# Substitutions in a nanobody against a RelE/StbE family toxin

The target was a bacterial type II toxin-antitoxin system mRNA interferase toxin of the RelE/StbE family.

Target sequence: MLKIRYSSRFKKDFKAIVKRGYDVKLLEEVLNLLVQEKVLPQKYLDHPLTGNYAGHRECHITPDWLLIYKIEGDILILSLTRTGTHSDLY

Starting nanobody, numbered sequentially along the chain: QVQLVESGGGLVQAGGSLRLSCAASGSITNVALMGWYRQAPGKERELVAAIDDGGRTYYADSVKGRFTISRDNAKNTVYLQMNSLKPEDTAVYYCNFHERVRGGPPGRFNEYWGKGTPVTVSS

Here is the predicted structure of the unmutated complex.
């Protein structure tokens, strides 16, 4: 089971998304799957990123709520990098 | 009442191309996510492609490089350009929209499905 790490930017992103009224339980559901290294169901649209986020993945917690994360399997770490809507992140 | 209507399916030879369209009838305003799914006989429905309202796209591995999803927000229409078709692409193709629910907390969506359009790819 992976150990979760949070970036400072992720903590700010998370506060903002919660302030908007998004349901934290939906993020927890995705994290429970990720820490177990399970393949995410198709509805989460999970995919690798390139460029500045090479080595990261992105999934959709909801149709408009994104999570950018990285699995460092050699050290058993799930790094949470960013979260928010498309306009928040891009 | 919102209905999604697919068009553009049919019979095509392997290596050929088809362009699917799906348009919403009725009043729909704020579609966060549009997608295409497919289901072959005896198999589970699978996600083919999706596009969000910022233009970010997702593709199943089996179709990357061959299929292109796009959307026209003014017409509430999603398209799937299918190139280099293979017999394995034979399925009924369904479109799917997620519309943001007005009012209340964010992250709630009305989900709509089309009736499906058959695609047959012959060898």
């Amino acid at each position: 089971m992976l150990k979760i790490r949070y970036s400072s930017r992720f903590k700010k992103d998370f506060k903002a998304i919660v302030k908007r009224g998004y349901d934290v339980k939906l993020l927890e559901e995705v994290l429970n799957l990720l820490v177990q290294e399970k393949v995410l169901p198709q509805k989460y649209l999970d995919h690798p990123l390139t460029g500045n986020y090479a080595g990261h993945r992105e999934c959709h917690i909801t149709p408009d709520w994104l999570l950018i994360y990285k699995i460092e399997g050699d050290i058993l770490i799930l790094s949470l990098t960013r979260t928010g809507t498309h306009s928040d992140l891009y | 009442q919102v209905q999604l209507v697919e068009s553009g399916g049919g019979l095509v030879q392997a290596g050929g191309s088809l362009r699917l369209s799906c348009a919403a009838s009725g009043s729909i305003t704020n579609v966060a996510l549009m997608g295409w799914y497919r289901q072959a006989p005896g198999k589970e429905r699978e996600l083919v492609a999706a596009i969000d309202d910022g233009g970010r796209t997702y593709y199943a591995d089996s179709v990357k490089g061959r299929f292109t999803i796009s959307r026209d927000n003014a017409k509430n229409t999603v398209y799937l350009q299918m190139n280099s078709l293979k017999p394995e692409d034979t399925a009924v193709y369904y479109c799917n929209f997620h519309e943001r629910v007005r009012g209340g907390p964010p992250g709630r969506f009305n989900e709509y499905w089309g009736k499906g359009t058959p695609v047959t790819v012959s060898s």

All structures here were computed, so the binding outcomes are predictions rather than measurements.

## CDR3 position 98 and the CDR2 face

The first design examined H98→W in CDR3, which enhanced predicted binding. Both side chains lay against target P63, but tryptophan's broader aromatic face probably covered the proline ring better. Elsewhere, binder Y58 gained packing and a hydrogen bond with target H60, while binder R56 gained a hydrogen bond to target H86 and stopped packing against Y90. This became the working design.

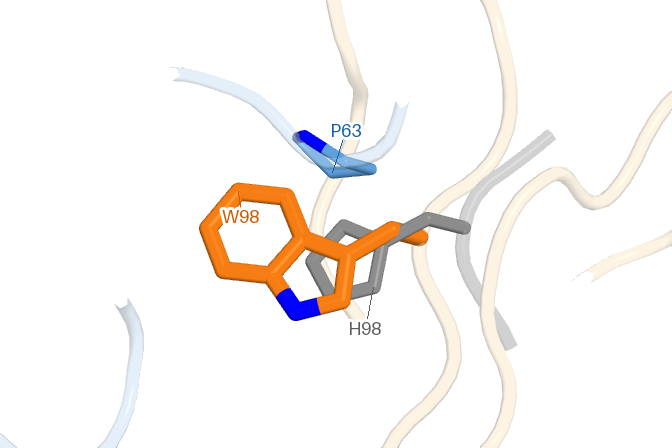
H98→W beside target P63, with the old side chain in gray, the new one in orange and target residues in blue. Each close-up shows one of several predicted models, with close polar atoms joined by dashes; the text goes by what most predictions agree on, which may be fewer bonds.

With R56→Q + R100→K, predicted affinity fell. In CDR2, arginine had hydrogen-bonded to and rested against target H86, whereas the shorter, neutral glutamine only grazed target H47, E58 and H86. In CDR3, lysine preserved the salt bridge to target D64. That made position 56 the likelier cause, though the pair was never separated. Neither substitution was kept.

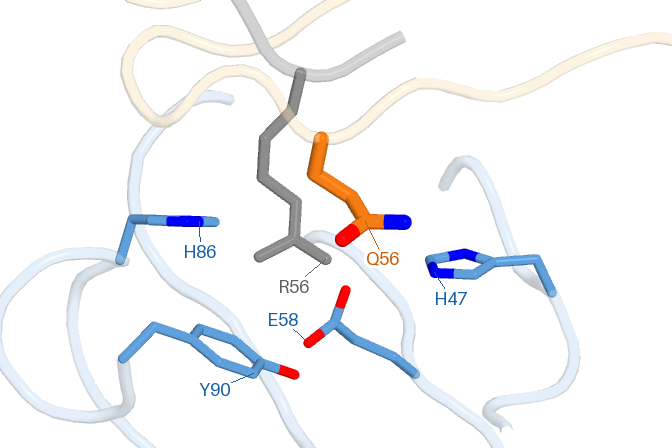
R56→Q near target H47, E58, H86 and Y90.

D52→T in CDR2 improved predicted affinity. The aspartate had no steady target contact, and threonine merely brushed target H60. Binder R56 also lost its hydrogen bond to target H86, and framework L47 its contact with target L45, so the contacts did not explain the gain. T52 joined W98 in the working design.

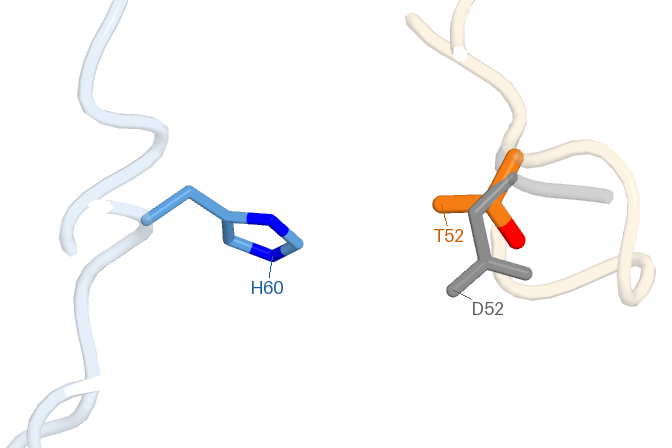
D52→T beside target H60.

Y58→T, also in CDR2, greatly weakened modeled binding. The tyrosine had lain across target L45, H47 and H60 and hydrogen-bonded to H60, while threonine only just reached L45 and H47. Threonine has a hydroxyl too, but apparently lacked the length and ring surface to span this patch. Tyrosine stayed.

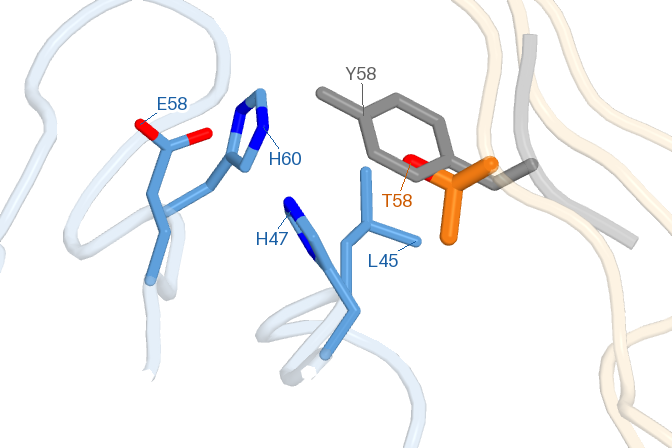
Y58→T near target L45, H47, E58 and H60.

## CDR1 and position 50 of CDR2

The T29→S variant showed essentially unchanged predicted binding. Neither residue at this CDR1 position made steady contact with the target, so removing a methyl group presumably had little to disturb. The working design kept T29.

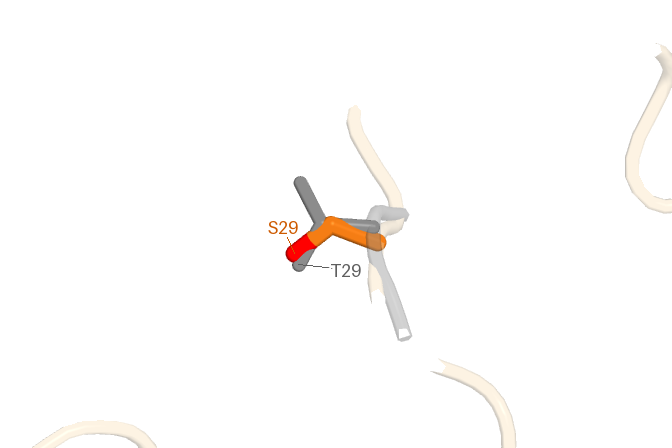
T29→S, with no target residue close enough to be drawn.

Under L33→F + A50→T, predicted binding went down sharply. Binder L33 in CDR1 had touched target L45 and P63, and binder A50 in CDR2 had also sat against L45. The variant could not be placed reliably on the target. Enlarging both side chains may have crowded this hydrophobic spot, and both substitutions were dropped.

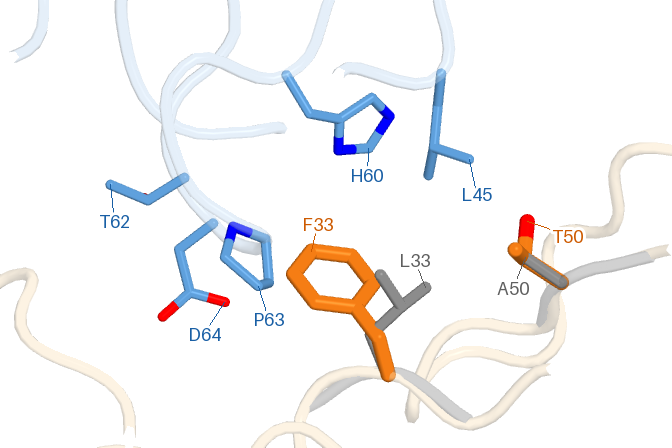
L33→F + A50→T overlaid on the earlier pose, near target L45, H60, T62, P63 and D64.

## The CDR3 loop and binder Y58

The next design examined W98→L + P106→W, which greatly diminished predicted binding. No dependable binding arrangement emerged. The pair removed the aromatic ring over target P63 and replaced the compact proline that had lain against target R20, G21 and Y22. Either lost surface or an altered CDR3 shape could have been responsible, and neither substitution was retained.

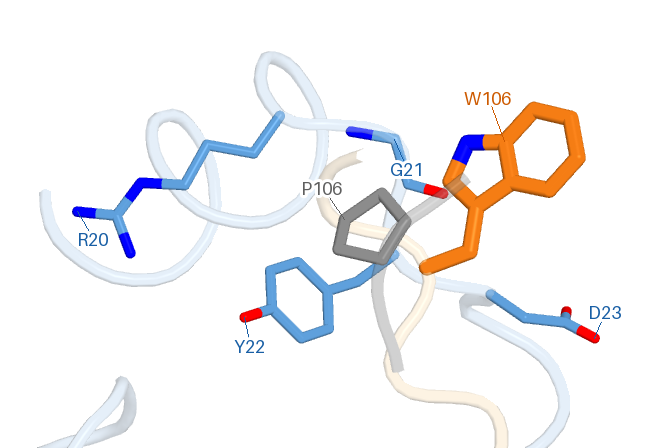
P106→W overlaid on the earlier pose, near target R20, G21, Y22 and D23.

With P105→M + G107→E, expected affinity fell steeply. Binder P105 had only skimmed target G21, and binder G107 target Y22 and T62. The variant's position on the target was uncertain. Losing proline's backbone restraint, or putting a long acidic side chain where there had been none, may have upset the loop's fit. The working design stood.

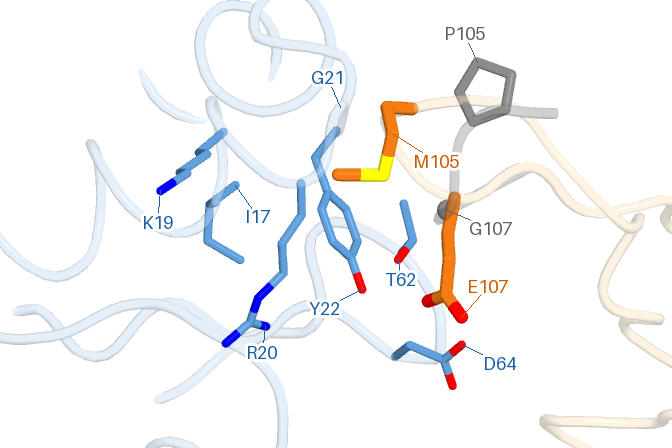
P105→M + G107→E overlaid on the earlier pose, near target R20, G21, Y22, T62 and D64.

P106→W + F109→L severely weakened predicted affinity, again leaving no trustworthy model of the complex. Besides replacing the proline, it removed a phenyl ring that had covered target T62, P63 and D64. Leucine is hydrophobic but offers no flat face. Since P106→W had also appeared in an earlier poor design, F109→L could not be blamed specifically. Both were discarded.

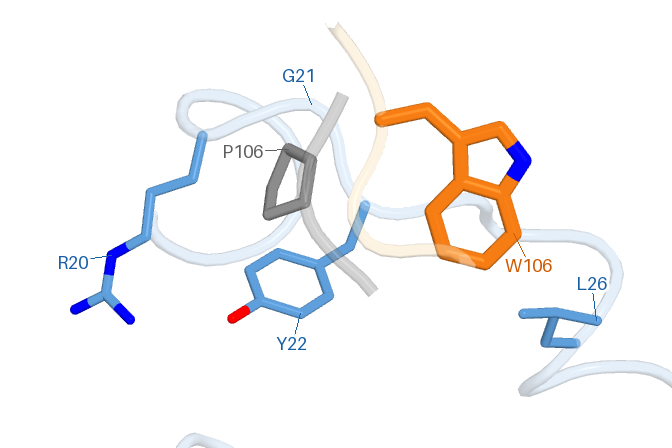
P106→W overlaid on the earlier pose, near target R20, G21, Y22 and L26.

W98→V on its own weakened modeled binding by a wide margin. Valine still touched target P63, as histidine and tryptophan had, so the mere presence of that contact did not explain the differences. The series suggested that a broad aromatic surface suited this proline much better than a small branched side chain. W98 remained.

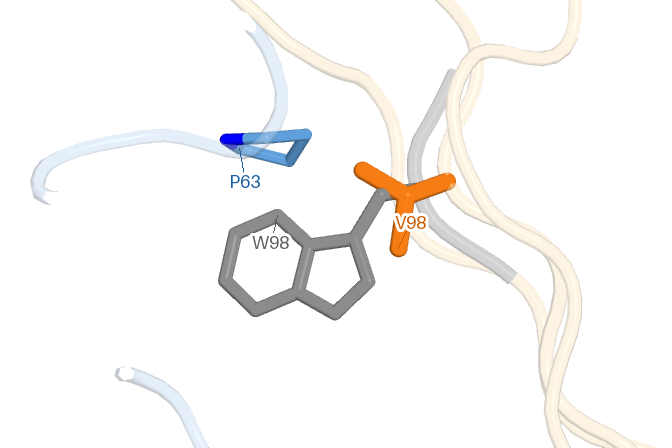
W98→V beside target P63.

The Y58→K variant showed greatly reduced predicted binding and had no well-defined placement. Lysine had the length that threonine lacked, but no ring to lay across target L45, H47 and H60. Reach alone seemed insufficient, even with a positive charge near target E58. The tyrosine was retained.

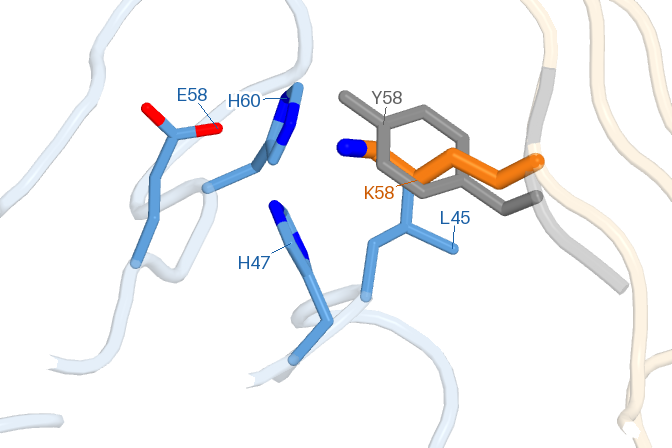
Y58→K near target L45, H47, E58 and H60.

Under R100→S + P106→H, expected binding went far down. Serine lost the arginine's salt bridge to target D64 and made no steady contact in its place. Histidine still lay against target R20 and Y22 and added a backbone-to-backbone hydrogen bond with R20, while binder P105 took up the contact with target G21. The missing charge pair was a plausible cause, although losing the proline may have contributed. Neither was carried forward.

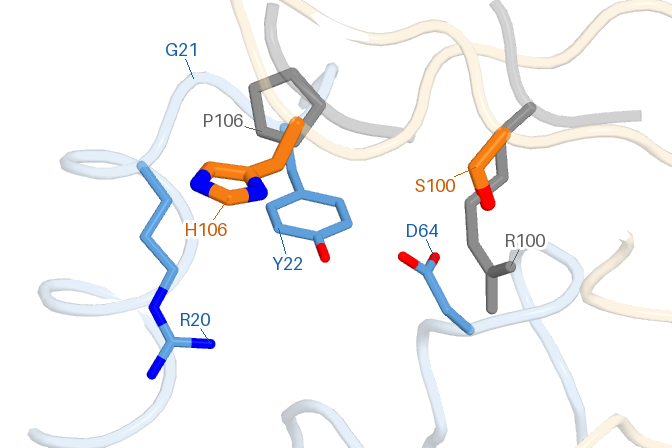
R100→S + P106→H near target R20, G21, Y22 and D64.

Another design examined R100→Q + F109→I, and predicted binding was greatly diminished, with no convincing bound arrangement. Both original residues had engaged the same target loop, arginine through D64 and phenylalanine through T62, P63 and D64. Removing the charge and the ring together probably left that loop poorly held, though their separate shares were unknown. The working design was unchanged.

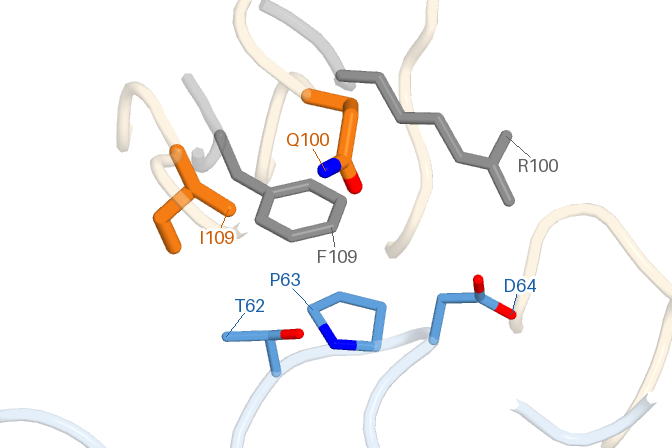
R100→Q + F109→I near target T62, P63 and D64.

## CDR2, position 107 of CDR3, and CDR1

With R56→W, predicted affinity fell a long way. Arginine had formed a salt bridge with target E58 and rested against target H86. Tryptophan instead lay on target L45, H47 and H60, while binder Y58 lost its packing and hydrogen bond with H60. The new ring seemed to compete with the tyrosine for the same patch. R56 stayed.

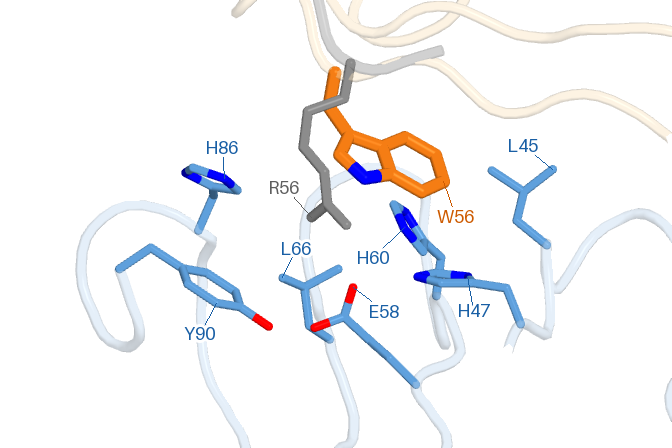
R56→W near target L45, H47, E58, H60 and H86.

G54→D + G107→S improved predicted affinity. In CDR2, position 54 went from no steady contact to a light touch on target H86. In CDR3, serine settled against target D23 and hydrogen-bonded to its backbone, where glycine had only grazed target Y22 and T62. A small hydroxyl-bearing side chain plausibly fitted here better than the earlier glutamate, but neither partner was tested alone. The gain came despite binder R56 losing its salt bridge to target E58 and binder P106 its contact with target R20. Both substitutions entered the working design.

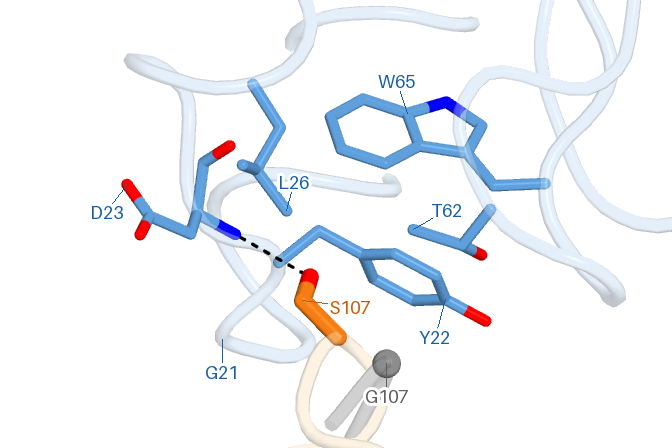
G107→S near target G21, Y22, D23, L26, T62 and W65.

L33→F, this time alone, greatly weakened modeled binding, and the complex could not be modeled with confidence. Leucine had fitted against target L45 and P63, where a larger, rigid ring was probably hard to accommodate. This substitution could therefore have accounted for the earlier loss alongside A50→T, whose own effect remained unknown. L33 was kept.

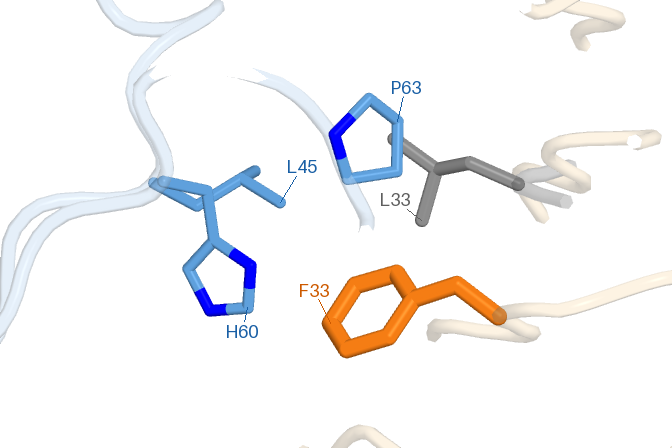
L33→F near target L45, H60 and P63.

The Y58→G variant showed much lower predicted binding and no reliable placement. Glycine removed the entire side chain that had covered target L45, H47 and H60 and hydrogen-bonded to H60. Together with the threonine and lysine results, this pointed to the tyrosine as a main support of the interface, and it stayed.

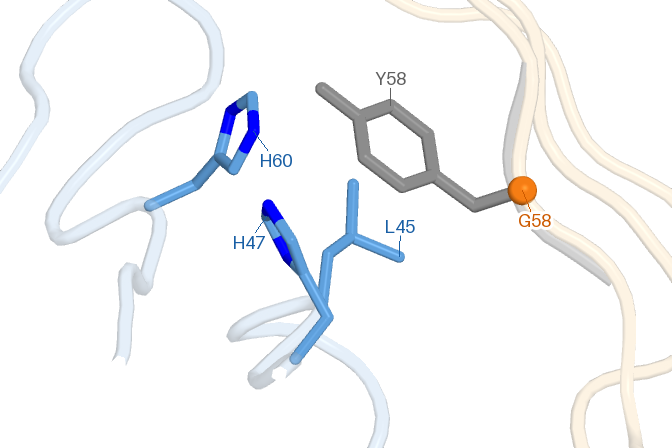
Y58→G overlaid on the earlier pose, near target L45, H47 and H60.

## The whole interface

The best design carried D52→T + G54→D + H98→W + G107→S. Its predicted binding was far better than that of the starting nanobody, and its interface was modeled with confidence.

Final sequence: QVQLVESGGGLVQAGGSLRLSCAASGSITNVALMGWYRQAPGKERELVAAITDDGRTYYADSVKGRFTISRDNAKNTVYLQMNSLKPEDTAVYYCNFWERVRGGPPSRFNEYWGKGTPVTVSS

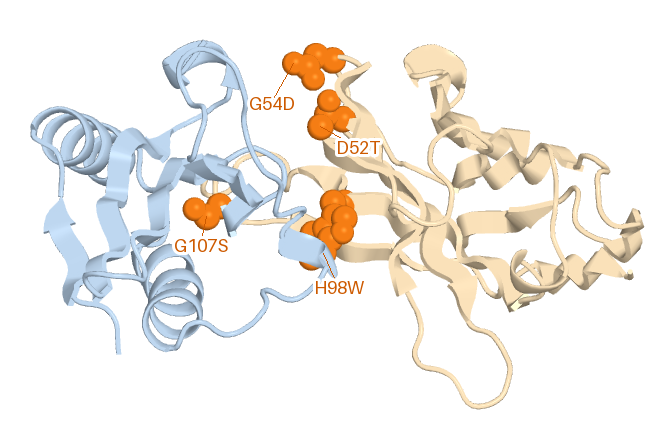
The final complex, with the target in pale blue, the binder in pale orange and the side chains that differ from the start as orange spheres.

The clearest preferences came from single substitutions. The predictions favored tryptophan at binder position 98 over target P63, tyrosine at 58 across target L45, H47 and H60, and leucine at 33 against target L45 and P63. They also favored arginine at 56 beside target H86 and, for unclear reasons, threonine at 52. Framework L47, with its packing and backbone hydrogen bond to target Q42, was never varied.

Paired substitutions gave less certain guidance. They pointed to a positive charge at binder position 100 for target D64, an aromatic ring at 109 over target T62 to D64, and a small residue at 50 against target L45. Along target G21 to D23, they favored proline at 106 and serine at 107, the serine arriving together with D54.

Going by the predictions, the changes to avoid were non-aromatic residues at 58 or 98, a bulky ring at 33 or 56 and, more tentatively, loss of the charge at 100 or of the CDR3 prolines.